Interviewer: The target is a TIGR02391 family protein from Actinomycetes, or possibly one domain of it: MTTVGPNHLTKRRPELFTLRQGQLDEVLTFVGLRVEDTGNVHRGPRSSTLDEASRNAASLRAELRRRDTHDEVLRYCTVELLKKNNFHASLEATKSVFERVRQISGLSADGAALIDAALSLGKSGTPVIAINGLVSHTDRDEQTGFANLIKGLAGMYRNPVAHDPRALRTVTDTQLLELATALSLIHRRLDVATVTRPPT

The starting design is a 75-residue minibinder: EITYTVEQDKDGNITLTFDNLDDFPDFDGIKSVEVTFSPDGEITYTPDTDNIDDEKDFLDKLEALVEAVLVDISQ

Computed backbone of the complex, before any changes:
Amino acid sequence: MTTVGPNHLTKRRPELFTLRQGQLDEVLTFVGLRVEDTGNVHRGPRSSTLDEASRNAASLRAELRRRDTHDEVLRYCTVELLKKNNFHASLEATKSVFERVRQISGLSADGAALIDAALSLGKSGTPVIAINGLVSHTDRDEQTGFANLIKGLAGMYRNPVAHDPRALRTVTDTQLLELATALSLIHRRLDVATVTRPPT
Amino acid sequence: EITYTVEQDKDGNITLTFDNLDDFPDFDGIKSVEVTFSPDGEITYTPDTDNIDDEKDFLDKLEALVEAVLVDISQ
């Protein structure tokens, strides 16, 4: 008995495709619009091409995946943003860390105030979010360093963007990949972090 | 330029086909692949060969191409 080849290859979700129903509906609309354009006769397949910008953005997103970029970073480094410019992708990806910290901590603050409120040891020596057990001096140094890393990245990629003209800032593919690696490290530590006390 | 074809069959399945991938070095010499979206949300793909050296790498690239097509269509 021979089985059909790879025609029934996978039910892999979401690691194969993270496409949402809204994106699928766009493809359906594309087919429907072509039918309407031809009047009352339904047409067969529609062919087109991906321009160089679209292909380059797809290549960059595939490279982000090959580098095992964290899903929270990938969620914001979409082909749409990468096609337009890396500056916006880097901004949205950096914002994702603050959104995660808000979600985990329950705090509504932003920027450095959020990071200090969520991750600082404070007078109690107990942060809202702990990235380790806080047993040793090295553990506490790591906690403080993690907070400082996040604040440093915000200073480089998030805070000045609101005030700078876009034409004065560029982010190369290499810089985006480097940033995505740093943000992935941060998100992976947050994935296993614990809430050690309720937010105040 | 990468060419693509989109069609919908009578059952509502949408098939997206890339047919000139072998013009590009990134796809391991694979020429074509069909990606099928069923009405119930299932996604499958069928390359023109069973021999894919690094299937995860190919899938990452294929997903990015599908996303690029959806962006292109929405423009």

Where do they meet?

Designer: The binder's first strand pairs with the target's strand from Arg46 to Ser48. Its helix lies against hydrophobic target residues, including Phe17, Leu19, Val27 and Leu50, and beside a target helix bearing Arg61 and Arg65. All the structures and binding changes here are a model's predictions for each variant, with nothing measured.

Interviewer: The first mutant is p.Thr5Pro/p.Thr44His. What do those threonines do?

Designer: Thr5, in the binder's first strand, rests on target Pro45 and hydrogen-bonds to Ser47. Thr44, in the fourth strand, only grazes target Thr10. The mutant is far less likely to bind, by the model, which finds no reliable placement for it. Proline lacks a backbone NH and could disrupt the strand pairing, but the two substitutions cannot be separated.

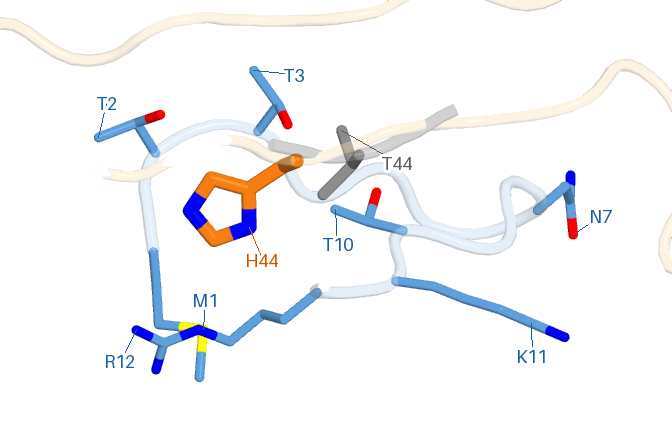
The p.Thr44His substitution near target Thr10, Lys11 and Arg12, with the old side chain gray, the new one orange and target residues blue. Here and below, any dashes link polar atoms that lie close in one sampled model; a bond that most other predictions lack is treated as absent in the text.

Interviewer: What about p.Ile73Leu?

Designer: Ile73, near the end of the binder's helix, touches target Phe30. The swap is predicted to be tolerated, with no real change. Leucine meets target Val27 instead, so one hydrophobic contact seems to replace another. The parent sequence, meaning the best design so far, keeps isoleucine.

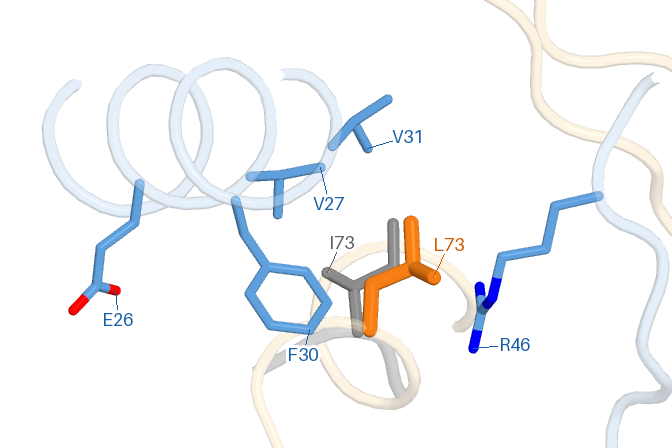
The p.Ile73Leu substitution beside target Val27 and Phe30.

Interviewer: And p.Ile2Arg?

Designer: Ile2, just before the first strand, makes a backbone hydrogen bond with target Leu50 and leans on Arg55. The result is a large predicted loss, with no dependable pose. A plausible cause is that a positive charge replaces a hydrophobic side chain right beside a target arginine.

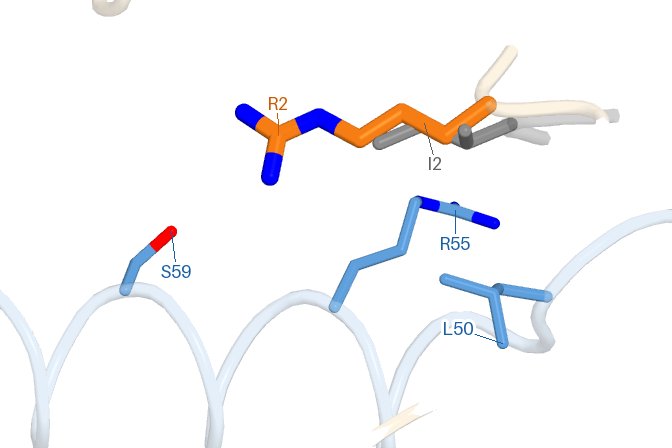
The p.Ile2Arg substitution with target Leu50, Arg55 and Ser59.

Interviewer: How does p.Ala64Asp fare?

Designer: Ala64, on the binder's helix, sits against target Ala58. The mutant underperforms in silico, although aspartate forms salt bridges with target Arg61 and Arg65. Nearby, binder Glu63 loses a hydrogen bond to target Thr18, and binder Glu67 no longer rests against Arg61. I infer that fitting a charged group into this close space costs more than the salt bridges return.

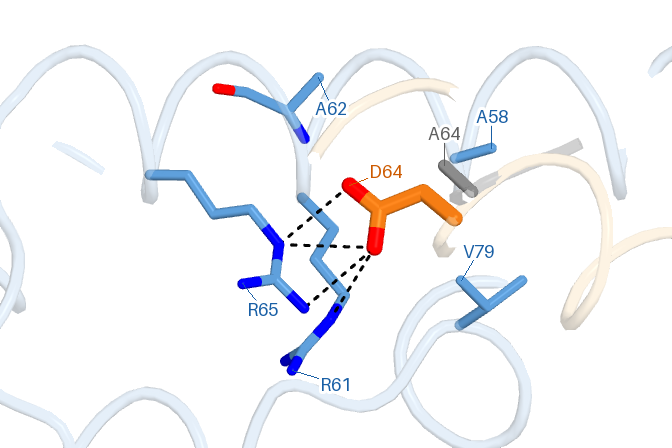
The p.Ala64Asp substitution among target Ala58, Arg61 and Arg65.

Interviewer: What happens with p.Leu70Asn?

Designer: Leu70 extends from the binder's helix to target Leu19, Gln23 and Val27. Asparagine comes out far behind in the prediction, and the complex cannot be placed with confidence. A polar amide is probably a poor partner for this largely hydrophobic patch.

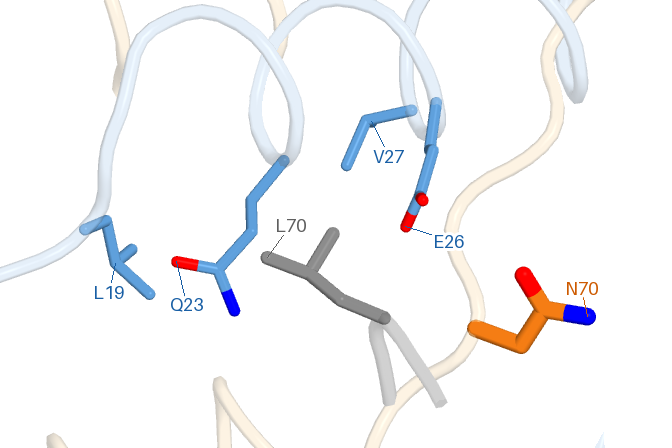
The p.Leu70Asn substitution, laid onto the parent's pose, near target Leu19, Gln23 and Val27.

Interviewer: Next is p.Asp60Tyr/p.Lys61Asp.

Designer: Both are on the binder's helix, Asp60 touching target Arg65 and Lys61 touching target Ala62. This mutant is more likely to bind, by the model, and becomes the parent sequence. Tyr60 spreads across target Ala62, Arg65 and Arg66, while Asp61 forms a salt bridge with Arg66. An aromatic ring can lie along arginine side chains, and an acid should suit this positive surface better than lysine. This comparison alone cannot divide the credit.

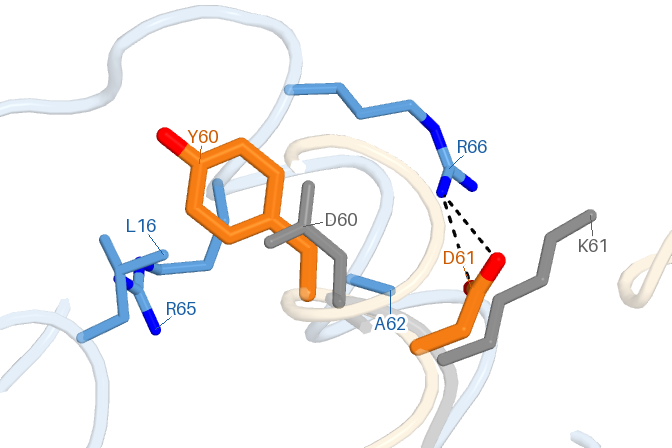
The p.Asp60Tyr/p.Lys61Asp substitutions facing target Ala62, Arg65 and Arg66.

Interviewer: What does p.Tyr4Phe do?

Designer: Binder Tyr4 pairs its backbone with target Ser48 and also contacts Thr49 and Leu50. The prediction is essentially unchanged, so the parent stays. Phenylalanine preserves the backbone bond and touches target Phe30, Ser48 and Thr49, which suggests the hydroxyl is dispensable.

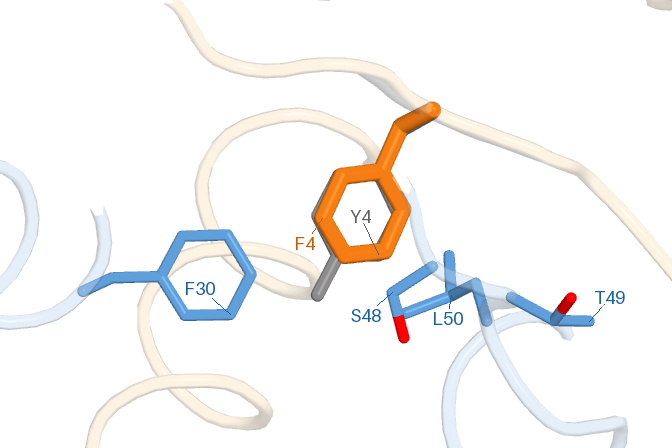
The p.Tyr4Phe substitution with target Phe30, Ser48, Thr49 and Leu50.

Interviewer: And p.Thr46Asn/p.Ile73Val together?

Designer: Thr46, in the binder's fourth strand, contacts target Leu9 and hydrogen-bonds to Thr10. In this parent, Ile73 touches target Val27. The pair comes out level in the prediction and is not kept. Asn46 merely brushes target His8, and Val73 meets Phe30. The Thr46 hydrogen bond appears expendable, at least in this combination, and position 73 again accommodates a different aliphatic residue.

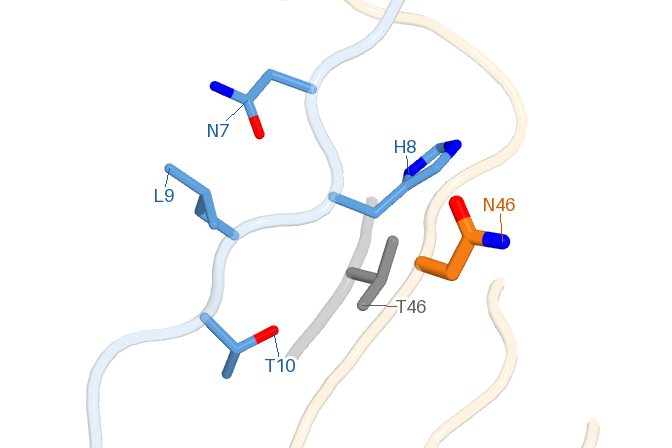
The p.Thr46Asn substitution near target His8, Leu9 and Thr10.

Interviewer: How about p.Glu1Asp/p.Tyr60Asp?

Designer: Glu1, at the binder's tip, hydrogen-bonds to target Thr49 and touches Leu50 and Asp51. Tyr60 covers target Ala62, Arg65 and Arg66. Together the substitutions are predicted to be damaging. The shorter Asp1 loses Thr49. Asp60 reaches the same three residues as tyrosine but offers less surface, and binder Asp57 loses a salt bridge to Arg66. Either substitution could be responsible.

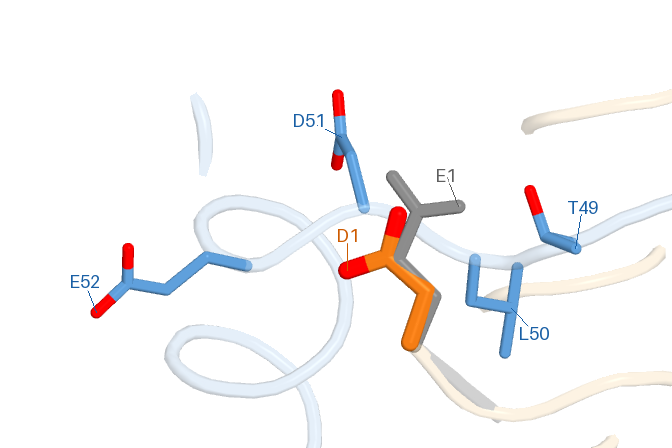
The p.Glu1Asp substitution beside target Thr49, Leu50 and Asp51.

Interviewer: Where does p.Leu65Gln fall?

Designer: Leu65 is on the binder's helix, in only faint contact with target Leu50 and Ala58. The mutant underperforms badly in silico. Glutamine keeps those faint contacts and skims target Arg55, which explains little. Farther off, binder Phe37 loses target Leu19, and binder Tyr45 loses its backbone bond to target Lys11. Leucine may support the binder's own hydrophobic packing, holding other residues in position.

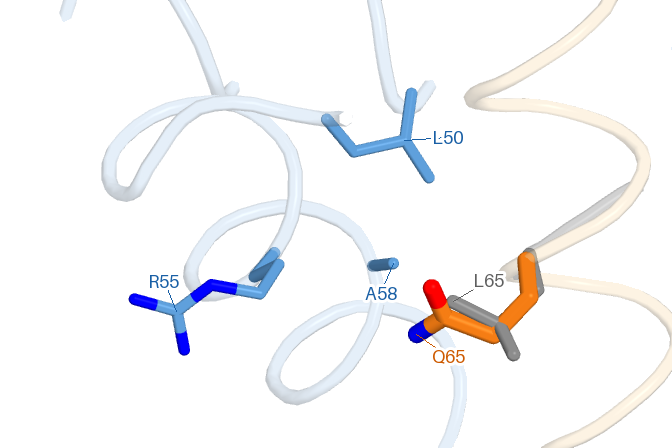
The p.Leu65Gln substitution near target Leu50, Arg55 and Ala58.

Interviewer: What about p.Tyr60Met?

Designer: The parent's tyrosine lies over target Ala62, Arg65 and Arg66. Replacing it gives a predicted loss. Methionine still reaches both arginines but misses Ala62. Because this substitution comes alone, it shows that the model prefers tyrosine here, perhaps for its broad, flat ring, which neither methionine nor aspartate supplies.

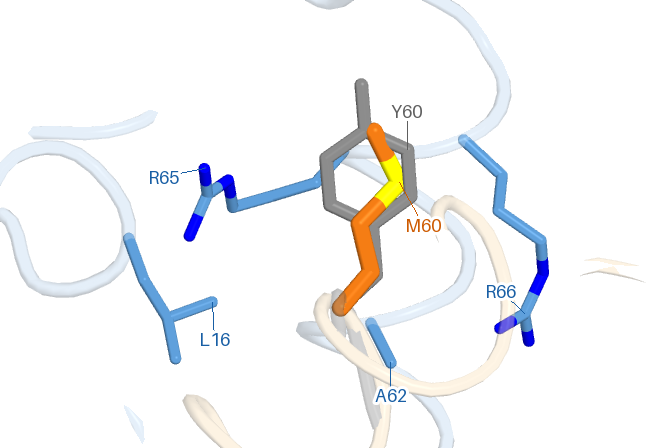
The p.Tyr60Met substitution facing target Ala62, Arg65 and Arg66.

Interviewer: How does p.Asp48Tyr/p.Leu70Phe compare?

Designer: Asp48, in a binder loop, hardly reaches target Leu9, and Leu70 here rests on target Leu19. The model rates the mutant about equal to the parent, which is retained. Tyr48 picks up target Val4 and His8, and Phe70 touches Leu19, Gln23 and Val27, while binder Thr46 loses its packing against target Thr10. The added contacts bring no net benefit, but position 70 seems to have room for a larger hydrophobic group.

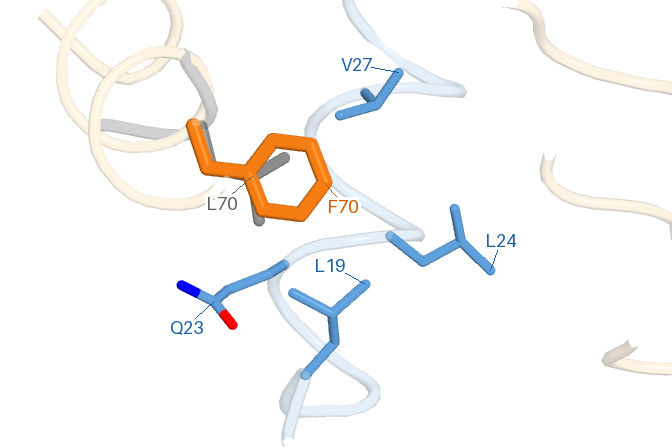
The p.Leu70Phe substitution among target Leu19, Gln23, Leu24 and Val27.

Interviewer: And p.Phe27Met?

Designer: Binder Phe27 lies in a loop and has no consistent contact with the target. The mutant outperforms the parent in silico and takes its place. Methionine has no consistent target contact either. However, binder Phe24 gains target Ala58 and Ser59, and binder Phe37 gains target Phe17, even as binder Glu1 loses contacts. The effect is presumably indirect, with a more flexible side chain letting other binder residues settle against the target.

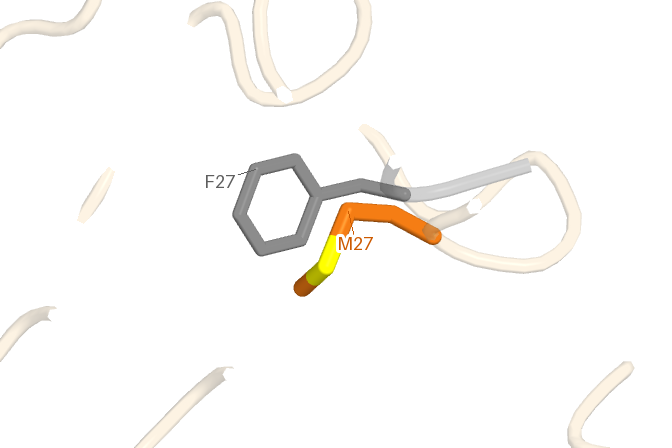
The p.Phe27Met substitution, with no target residue close enough to be drawn.

Interviewer: What comes of p.Gln8Asn?

Designer: Gln8, in the binder's first strand, hydrogen-bonds to target Asp25. Shortening it is neutral in the prediction, and glutamine stays. Asparagine bonds to the backbone of target Leu33 and touches Arg34, apparently trading one polar contact for a comparable one.

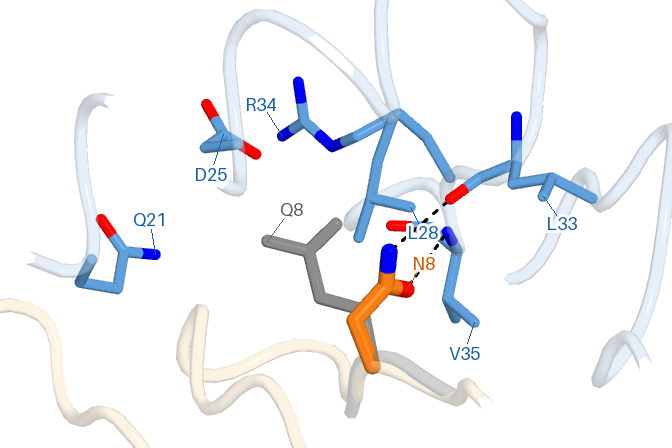
The p.Gln8Asn substitution near target Asp25, Leu33 and Arg34.

Interviewer: And p.Leu70Met?

Designer: In the current parent, Leu70 sits against target Leu24 and Val27. Methionine is predicted to be tolerated without a gain, so it is not adopted. It touches the same two residues. Taken with phenylalanine and asparagine, this suggests that hydrophobic character matters more here than exact shape.

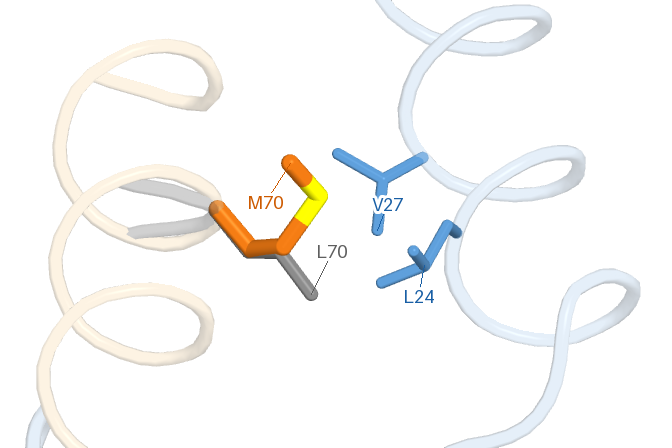
The p.Leu70Met substitution against target Leu24 and Val27.

Interviewer: Which design is best overall?

Designer: The one carrying p.Phe27Met/p.Asp60Tyr/p.Lys61Asp. It comes out far ahead of the starting design in the prediction, with a confidently modelled interface. Its sequence is: EITYTVEQDKDGNITLTFDNLDDFPDMDGIKSVEVTFSPDGEITYTPDTDNIDDEKDFLYDLEALVEAVLVDISQ

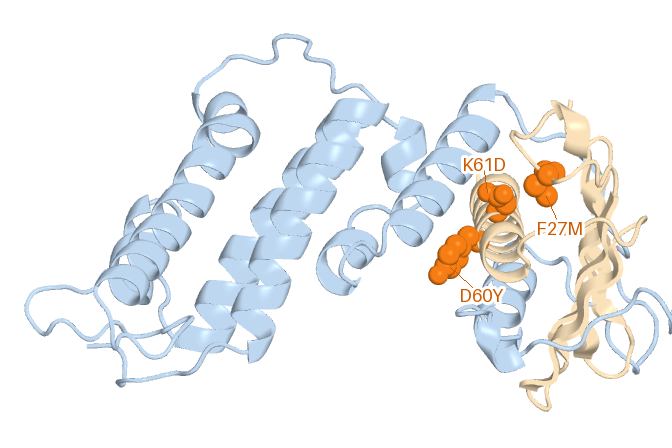
The whole final complex, with the target pale blue, the binder pale orange and the side chains that differ from the start as orange spheres.

Interviewer: So what does this target want from a binder?

Designer: The predictions favor backbone pairing at two places: binder Ile2, Tyr4 and Val6 with target Leu50, Ser48 and Arg46, and binder Ile43 and Tyr45 with target Arg13 and Lys11. They also favor hydrophobic cover for target Phe17, Leu19, Leu24 and Val27, supplied by binder Phe37, Leu62, Val66 and Leu70. Position 70 accepts leucine, methionine or, in the pair tried, phenylalanine. Position 73 accepts several aliphatic residues, and position 4 either tyrosine or phenylalanine.

Along the target's arginine-rich helix, the preferred arrangement is tyrosine at binder position 60 and a small alanine at 64, with binder Asp61, Glu63 and Glu67 pairing with target Arg66, Arg65 and Arg61, respectively. None of those acids is tested alone. Away from direct contact, the model prefers methionine to phenylalanine at binder position 27.

The predictions argue against arginine at binder position 2, polar amides at 65 or 70, and probably proline in the pairing strand. They also argue against aspartate at 64, despite the salt bridges it makes.